Interviewer: What surface does this nanobody cover on its target, a copper-binding protein from Ramlibacter?

Designer: It covers a patch of strands bearing methionines, a proline and other nonpolar residues, bordered by acidic side chains, short helices and a loop. The structures are predictions, and every binding outcome is computed from them rather than measured.

Interviewer: The target sequence is: MAAAFQVQVDAHALTLPVESQGAIQVAQATPPFVNAEVTEVDESAGLVTLQHEDIPNLNMPAMVMPFEVADKKMLQGLKAGDRIRAQFDTVDGKMLLIRLERAR

The starting nanobody is: QVQLQESGGGLVQPGGSLRLSCAASGFTFRIIAMGWFRQAPGKEREFVAASLVRRGITNYADSVKGRFTISTDNAKNTVYLQMNSLNSGDTAVYYCAALVIERGPDGPDKGYWYWGQGTQVTVSS

Computed backbone of the complex, before any changes:
């Protein structure tokens, strides 16, 4: 990380990135898919409860937890017992399930 | 909207205990899950414990299992975290979090996550 950056022109000025500002993104890796089993669906509220594996990008261990989905249509046809692969992200401070796929 | 208010933090010696509380208030909402995360200086926020209120399911981070107990008082929309056998690694700001369902203005109810402002726990020798 440090290697890519920048230093500076001036004085004591330092420079660290956060910056990743404006940087492109190659690296903003797509969140990992996480295996999970559906334990409950509340389609009208846009919620799904999952027995899920570790979710590295949210620093959450394997557990059973409800999640808000990004789009209620993602829950159509989903029922308790289904196995899925899901991606999670933080959007505007909210932990969201942003994509799911049935695992056959 | 829902607001979460934590309380119960403070200074405690190693081996001691504290009990945190978090109460949810607001208009027309129902709690689906409540829990606790913590953030120590210089570290990322990490999960501590959660309760899925209507399912009777509790979850704990490995680092606190056996020492911390989460419980709820559903009539008061309140979650508690009993923290026993505290050690210096437990020093952090503890944040309450809740997943609630709120009534939508013209549509069906919708689930939302809310966060409290945090309460400091300091374990000092």
């Amino acid at each position: 990380m440090a290697a890519a950056f920048q230093v500076q022109v001036d004085a004591h000025a330092l420079t660290l990135p956060v910056e990743s500002q404006g940087a492109i993104q190659v690296a903003q890796a797509t969140p990992p898919f996480v295996n999970a089993e559906v334990t409950e669906v509340d389609e009208s509220a846009g919620l799904v409860t999952l027995q899920h594996e570790d979710i590295p990008n949210l620093n959450m261990p394997a557990m059973v937890m409800p999640f808000e989905v990004a789009d209620k249509k993602m829950l159509q046809g989903l029922k308790a017992g289904d196995r899925i692969r899901a991606q999670f992200d933080t959007v505007d401070g909210k932990m969201l399930l942003i994509r799911l796929e049935r695992a056959r | 909207q829902v607001q979460l208010q934590e309380s119960g933090g403070g200074l405690v010696q190693p081996g001691g205990s504290l009990r945190l509380s978090c109460a949810a208030s607001g208009f027309t909402f129902r709690i689906i899950a409540m829990g606790w995360f913590r953030q120590a200086p210089g570290k990322e926020r990490e999960f501590v414990a959660a309760s899925l209120v209507r399912r009777g399911i509790t979850n704990y981070a490995d680092s606190v299992k056996g020492r911390f107990t989460i419980s709820t008082d559903n009539a008061k929309n309140t979650v508690y975290l009993q923290m026993n056998s505290l050690n210096s690694g437990d020093t952090a700001v503890y944040y309450c979090a809740a997943l609630v369902i709120e009534r939508g203005p013209d549509g069906p109810d919708k689930g939302y996550w809310y966060w409290g402002q945090g309460t400091q726990v300091t374990v000092s020798s």

Numbering runs sequentially along each chain, without an antibody scheme. What happens with Ala33 to Val in the binder's CDR1?

Designer: It is predicted to impair binding. Alanine rests against the target's Pro66, whereas valine meets Met65 and the pose shifts. The binder loses contacts from Ile32 and Ala50 and a hydrogen bond from Glu44, suggesting that the branched side chain disturbs the fit.

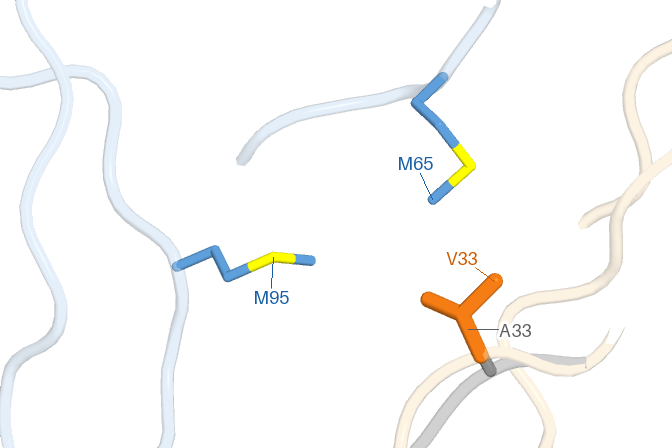
Ala33 to Val near target Met65 and Met95, with the old binder laid onto the new pose (old side chain gray, new orange, target residues blue). Throughout, dashed lines are the polar contacts of just the one model drawn; the text goes by what most predictions agree on, which may be fewer bonds.

Interviewer: What about Leu99 to Phe, in CDR3?

Designer: That is predicted to be severely damaging. Leucine lies against the target's Leu47 and Pro66. With phenylalanine there is no reliable pose, so the cause is uncertain, though the ring may be awkward in these surroundings.

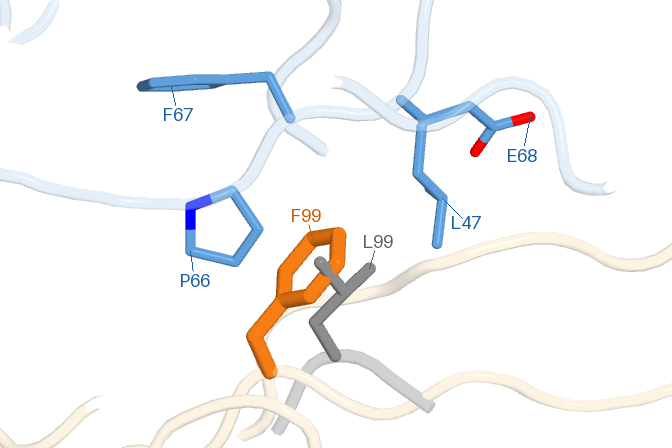
Leu99 to Phe beside target Leu47, Pro66, Phe67 and Glu68.

Interviewer: And Leu52 to Met in CDR2, together with Trp113 to Val in CDR3?

Designer: The pair is predicted to weaken binding greatly. Leu52 normally covers the target's Val64, Met65 and Pro66, and Trp113 covers its Met65 and Met95. Losing the large ring could strip away nonpolar contact, but no dependable pose emerges, and neither substitution can be blamed separately.

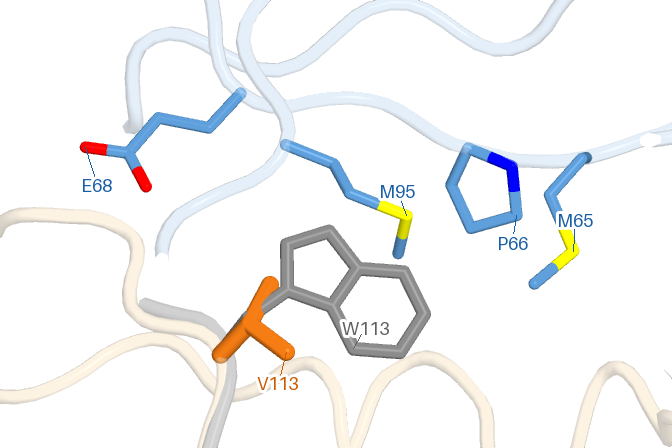
Trp113 to Val near target Met65, Pro66, Glu68 and Met95, with the variant laid onto the earlier pose.

Interviewer: How does the binder fare with Ile32 to Arg, Ile101 to Val and Tyr112 to His?

Designer: Together they are predicted to improve binding, and this becomes the working design. Position 32 trades contact with the target's Pro66 for a salt bridge to Asp42. In CDR3, Val101 keeps the target's Ala45 but lets go of Leu47. His112 settles against the target's Glu68 and Lys94, which tyrosine only grazed, and hydrogen-bonds to Glu68. Polar partners plausibly suit this acidic border, though the credit is shared.

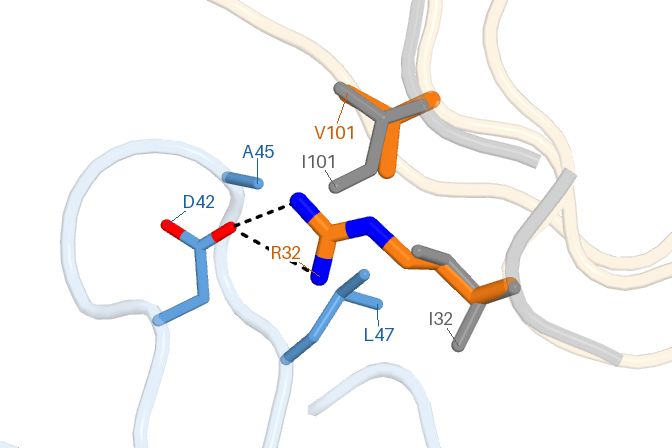
Ile101 to Val and Ile32 to Arg near target Asp42, Ala45 and Leu47.

Interviewer: What does Ile57 to Tyr do in CDR2?

Designer: It is predicted to be tolerated, with no clear gain, so isoleucine stays. Both side chains lean on the target's Val64, and the larger ring finds no additional partner.

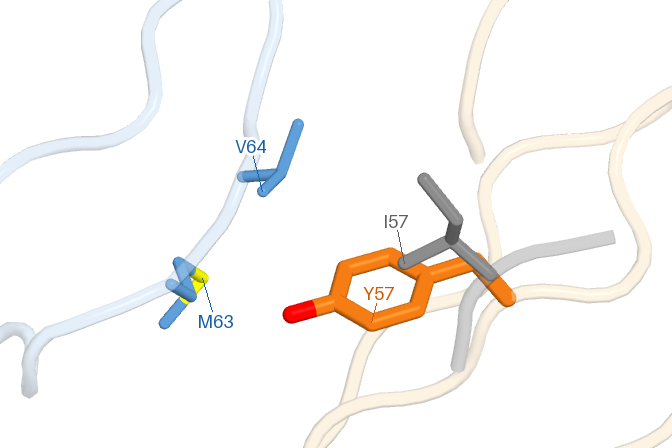
Ile57 to Tyr beside target Met63 and Val64.

Interviewer: And Gly111 to Ser, in CDR3?

Designer: This is computed to be highly unfavorable. Glycine makes a backbone-to-backbone hydrogen bond with the target's Ala45. Serine still bonds to Ala45 and touches Leu47, but the pairing of the two backbones is lost. The loop may need glycine's small size or conformational freedom here.

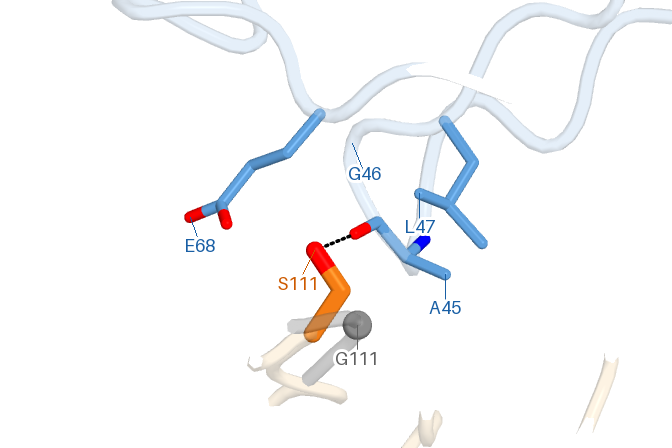
Gly111 to Ser near target Ala45, Gly46, Leu47 and Glu68.

Interviewer: Suppose CDR3 takes Asp109 to Pro and His112 to Phe.

Designer: That design is predicted to weaken binding. Position 109 only brushes the target's Ser44, Ala45 and Lys72 either way. Phenylalanine cannot make histidine's hydrogen bond to the target's Glu68 and sits more loosely there. That loss is a likely cause, although proline could also constrain the loop.

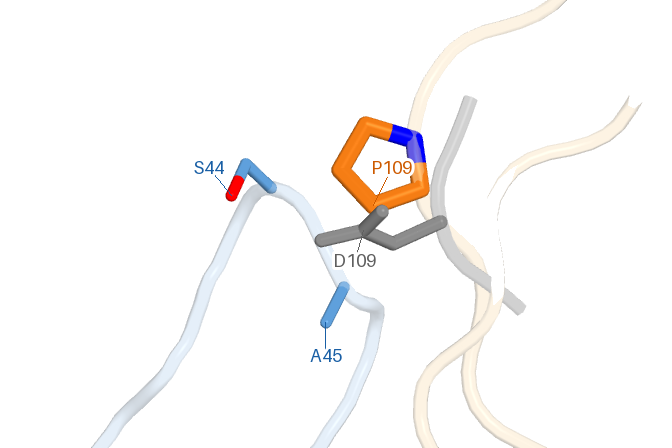
Asp109 to Pro beside target Ser44 and Ala45.

Interviewer: What comes of Arg54 to Tyr in CDR2?

Designer: The substitution is computed to be about neutral, and arginine is kept. Its salt bridge to the target's Glu40 disappears, tyrosine finds no lasting contact, and the binder's Glu44 loses its hydrogen bond to the target's Asn59. Those interactions appear dispensable here.

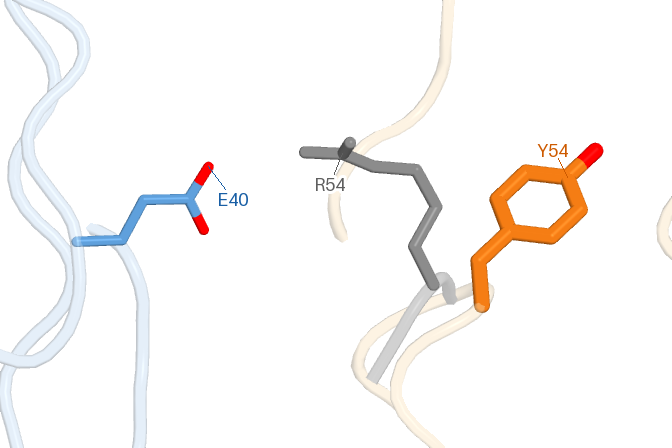
Arg54 to Tyr near target Glu40.

Interviewer: And Leu99 to Tyr?

Designer: It is predicted to impair binding severely. Leucine's fit against the target's Leu47 and Pro66 gives way to an uncertain pose. This echoes phenylalanine, although there are no trustworthy contacts to explain it.

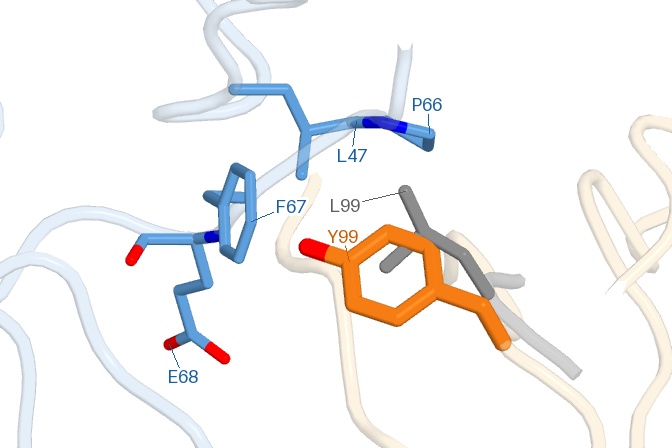
Leu99 to Tyr beside target Leu47, Pro66, Phe67 and Glu68.

Interviewer: How about Gly111 to Arg?

Designer: Arginine is predicted to be very damaging, and the complex cannot be modelled with confidence. Where glycine brings the binder's backbone right up to the target's Ala45, a long side chain probably has little room.

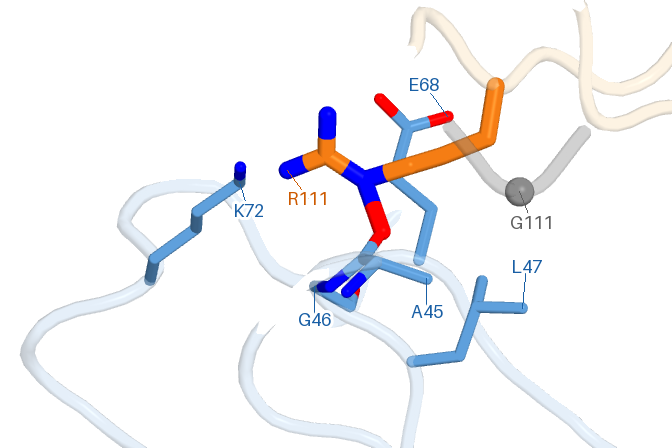
Gly111 to Arg near target Ala45, Gly46, Leu47, Glu68 and Lys72.

Interviewer: What if Ile57 to Leu, Asp109 to Gln and Gly111 to Ser come together?

Designer: The combination is computed to be unfavorable, though less so than serine alone. Leu57 still meets the target's Val64, and Gln109 gains hydrogen bonds to the target's Ser44 and, through backbone, Lys72. Ser111 touches the target's Leu47 and this time preserves the backbone pairing with Ala45. The contacts don't explain the deficit, but that bond is evidently not enough.

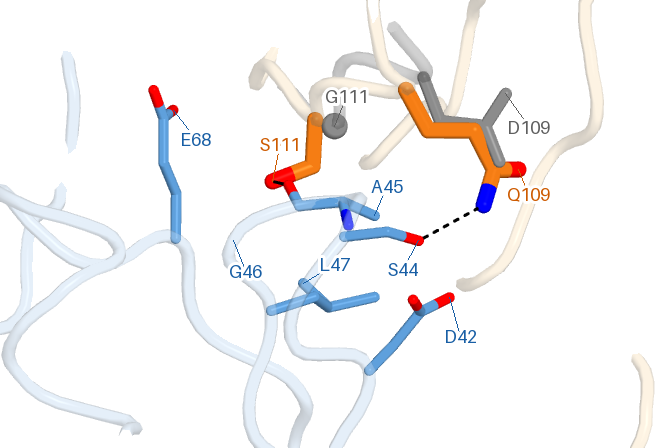
Gly111 to Ser and Asp109 to Gln near target Asp42, Ser44, Ala45, Leu47 and Glu68.

Interviewer: And Arg55 to His in CDR2, with Gly111 to Pro?

Designer: These are predicted to weaken binding sharply. Arg55 has a salt bridge to the target's Glu40 and a hydrogen bond to Thr39, while histidine manages only a hydrogen bond to Glu40. Proline, which has no backbone NH, loses the bond to the target's Ala45 and lies against Leu47 and Glu68. The binder's Trp115 also loses its bond to the target's Gly93. Either substitution could be responsible.

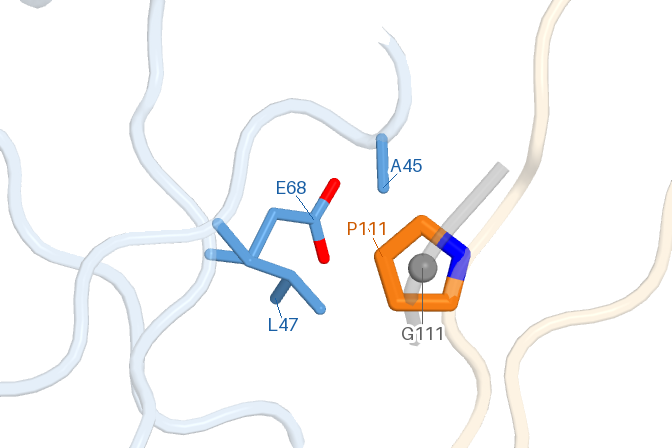
Gly111 to Pro beside target Ala45, Leu47 and Glu68.

Interviewer: What about Asp109 to Asn with Gly111 to Ser?

Designer: Binding is predicted to be impaired, again less than with serine alone. Asn109 contacts the target's Ala45 and makes a backbone hydrogen bond to Lys72, while Ser111 bonds to Ala45 and touches Leu47 without glycine's backbone pairing. Asparagine seems to compensate only in part, so the working design keeps both original residues.

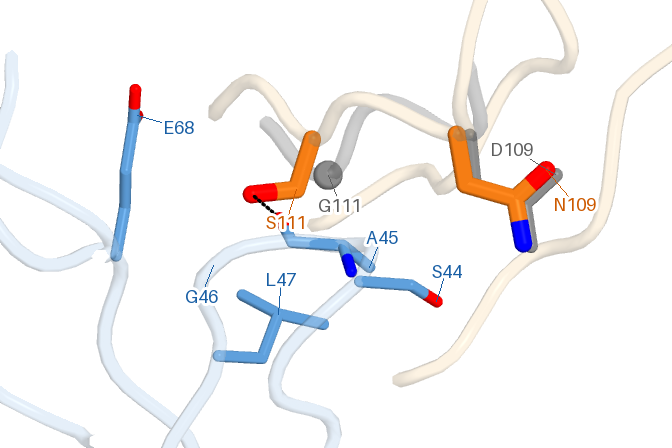
Gly111 to Ser and Asp109 to Asn near target Ser44, Ala45, Gly46, Leu47 and Glu68.

Interviewer: In CDR1, what does Arg32 to His do?

Designer: It is predicted to strengthen binding, and His32 enters the working design. Histidine gives up the salt bridge to the target's Asp42 and only skims Asp42 and Leu47. Its contacts don't account for the gain, which shows that a salt bridge need not make the better design.

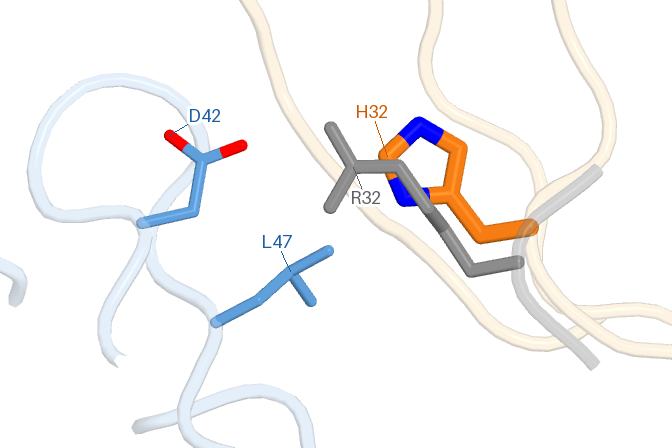
Arg32 to His beside target Asp42 and Leu47.

Interviewer: And Leu52 to Asp?

Designer: That is computed to be strongly unfavorable. Leucine spans the target's Val64, Met65 and Pro66, whereas aspartate holds no stable contact, and the binder's Arg55 loses its salt bridge to the target's Glu40. A short, charged side chain probably prefers water to this nonpolar strand.

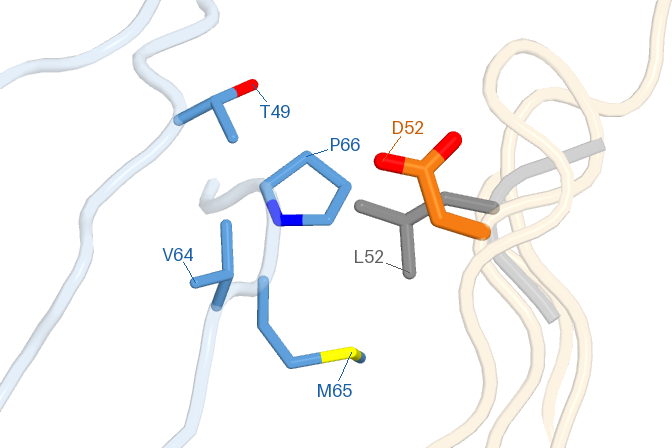
Leu52 to Asp near target Thr49, Val64, Met65 and Pro66.

Interviewer: How do Leu99 to Phe, Pro108 to Lys and Asp109 to Glu behave together?

Designer: They are predicted to be tolerated, without an advantage, and are not carried forward. Phe99 now lies along the target's Leu47, Pro66, Phe67 and Glu68, so the ring can fit in some settings. The binder's framework also gains contacts with the target's Asn59 and Met60. However, Lys108 finds no steady partner, Glu109 brings negative charge close to the target's Asp42, and Val101 leaves the target's Ala45. Gains and losses may cancel.

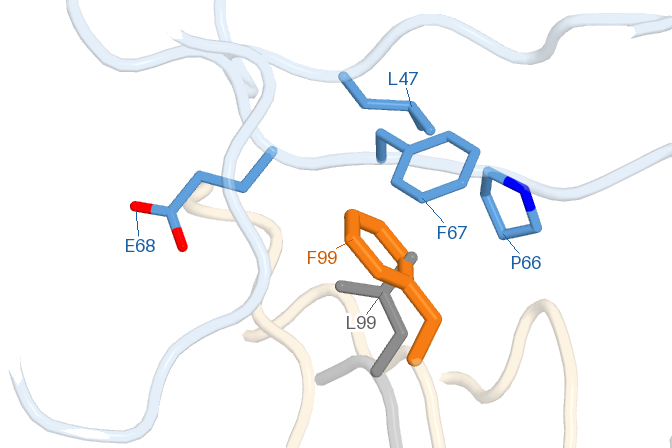
Leu99 to Phe beside target Leu47, Pro66, Phe67 and Glu68.

Interviewer: What happens with His32 to Arg and Leu99 to Ala?

Designer: The pair is predicted to be advantageous and becomes the working design. Arg32 now forms salt bridges with both Glu40 and Asp42 on the target. Ala99 keeps the target's Pro66 but releases Leu47, and the binder's Trp115 loses its bond to the target's Gly93. Since histidine beat arginine while Leu99 was present, the smaller alanine may let arginine sit better, but that is an inference.

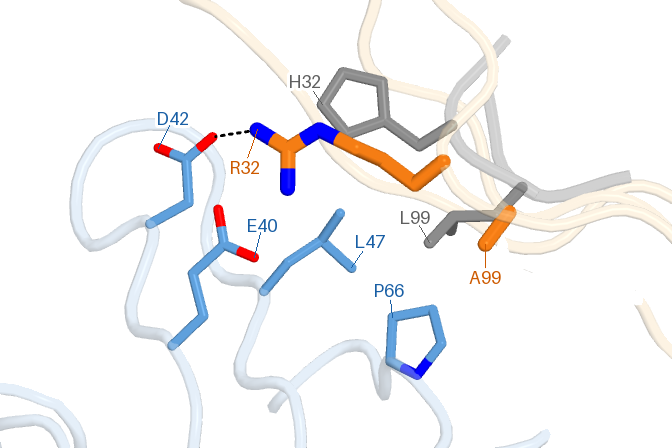
His32 to Arg and Leu99 to Ala near target Glu40, Asp42, Leu47 and Pro66.

Interviewer: And Ala33 to Tyr, Lys110 to Val and His112 to Tyr?

Designer: This design is predicted to impair binding greatly, and it has no credible pose. Beforehand, Ala33 touches the target's Pro66, Lys110 grazes its Ala45, and His112 hydrogen-bonds to its Glu68. Crowding at position 33 would agree with the valine result, but the three substitutions cannot be separated.

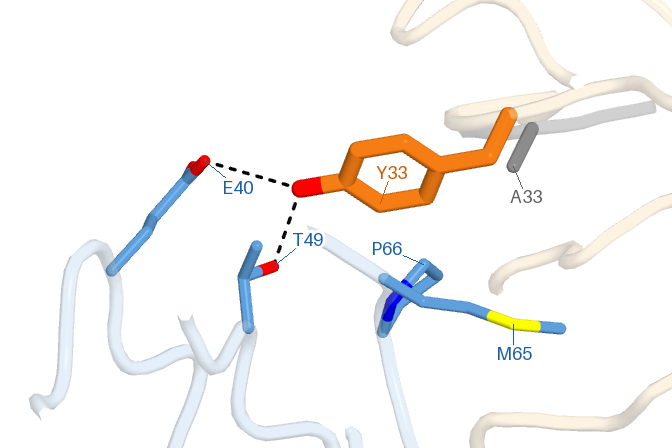
Ala33 to Tyr near target Glu40, Thr49, Met65 and Pro66.

Interviewer: Which design comes out best overall?

Designer: The one carrying Ile32 to Arg, Leu99 to Ala, Ile101 to Val and Tyr112 to His. It is predicted to improve binding greatly over the start, with a confidently modelled interface.

Its sequence is: QVQLQESGGGLVQPGGSLRLSCAASGFTFRIRAMGWFRQAPGKEREFVAASLVRRGITNYADSVKGRFTISTDNAKNTVYLQMNSLNSGDTAVYYCAAAVVERGPDGPDKGHWYWGQGTQVTVSS

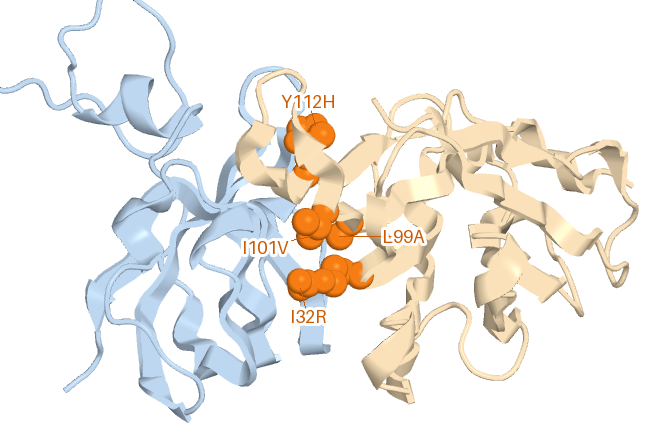
The final complex, with the target pale blue, the binder pale orange and side chains that differ from the start as orange spheres.

Interviewer: So what does this target want from a binder?

Designer: The predictions favor nonpolar cover for the target's stretch from Met63 to Pro66 and for Met95, supplied by the binder's Phe47, Leu52, Ile57 and Trp113. They favor alanine at binder positions 33 and 99, against the target's Pro66, and above all glycine at 111, where the backbone pairs with the target's Ala45. Along the acidic border, the preferred design sets Arg32 and Arg55 against the target's Glu40 and Asp42, and offers His112 as a hydrogen-bonding partner for its Glu68. Binder positions 54 and 57 each accept tyrosine, without benefit.

The predictions argue against replacing Gly111, enlarging Ala33 or putting an acid at 52. Aromatic rings at 99 are risky, and both they and the choice at 32 seem to depend on the rest of the binder. Extra contacts alone do not reliably strengthen predicted binding.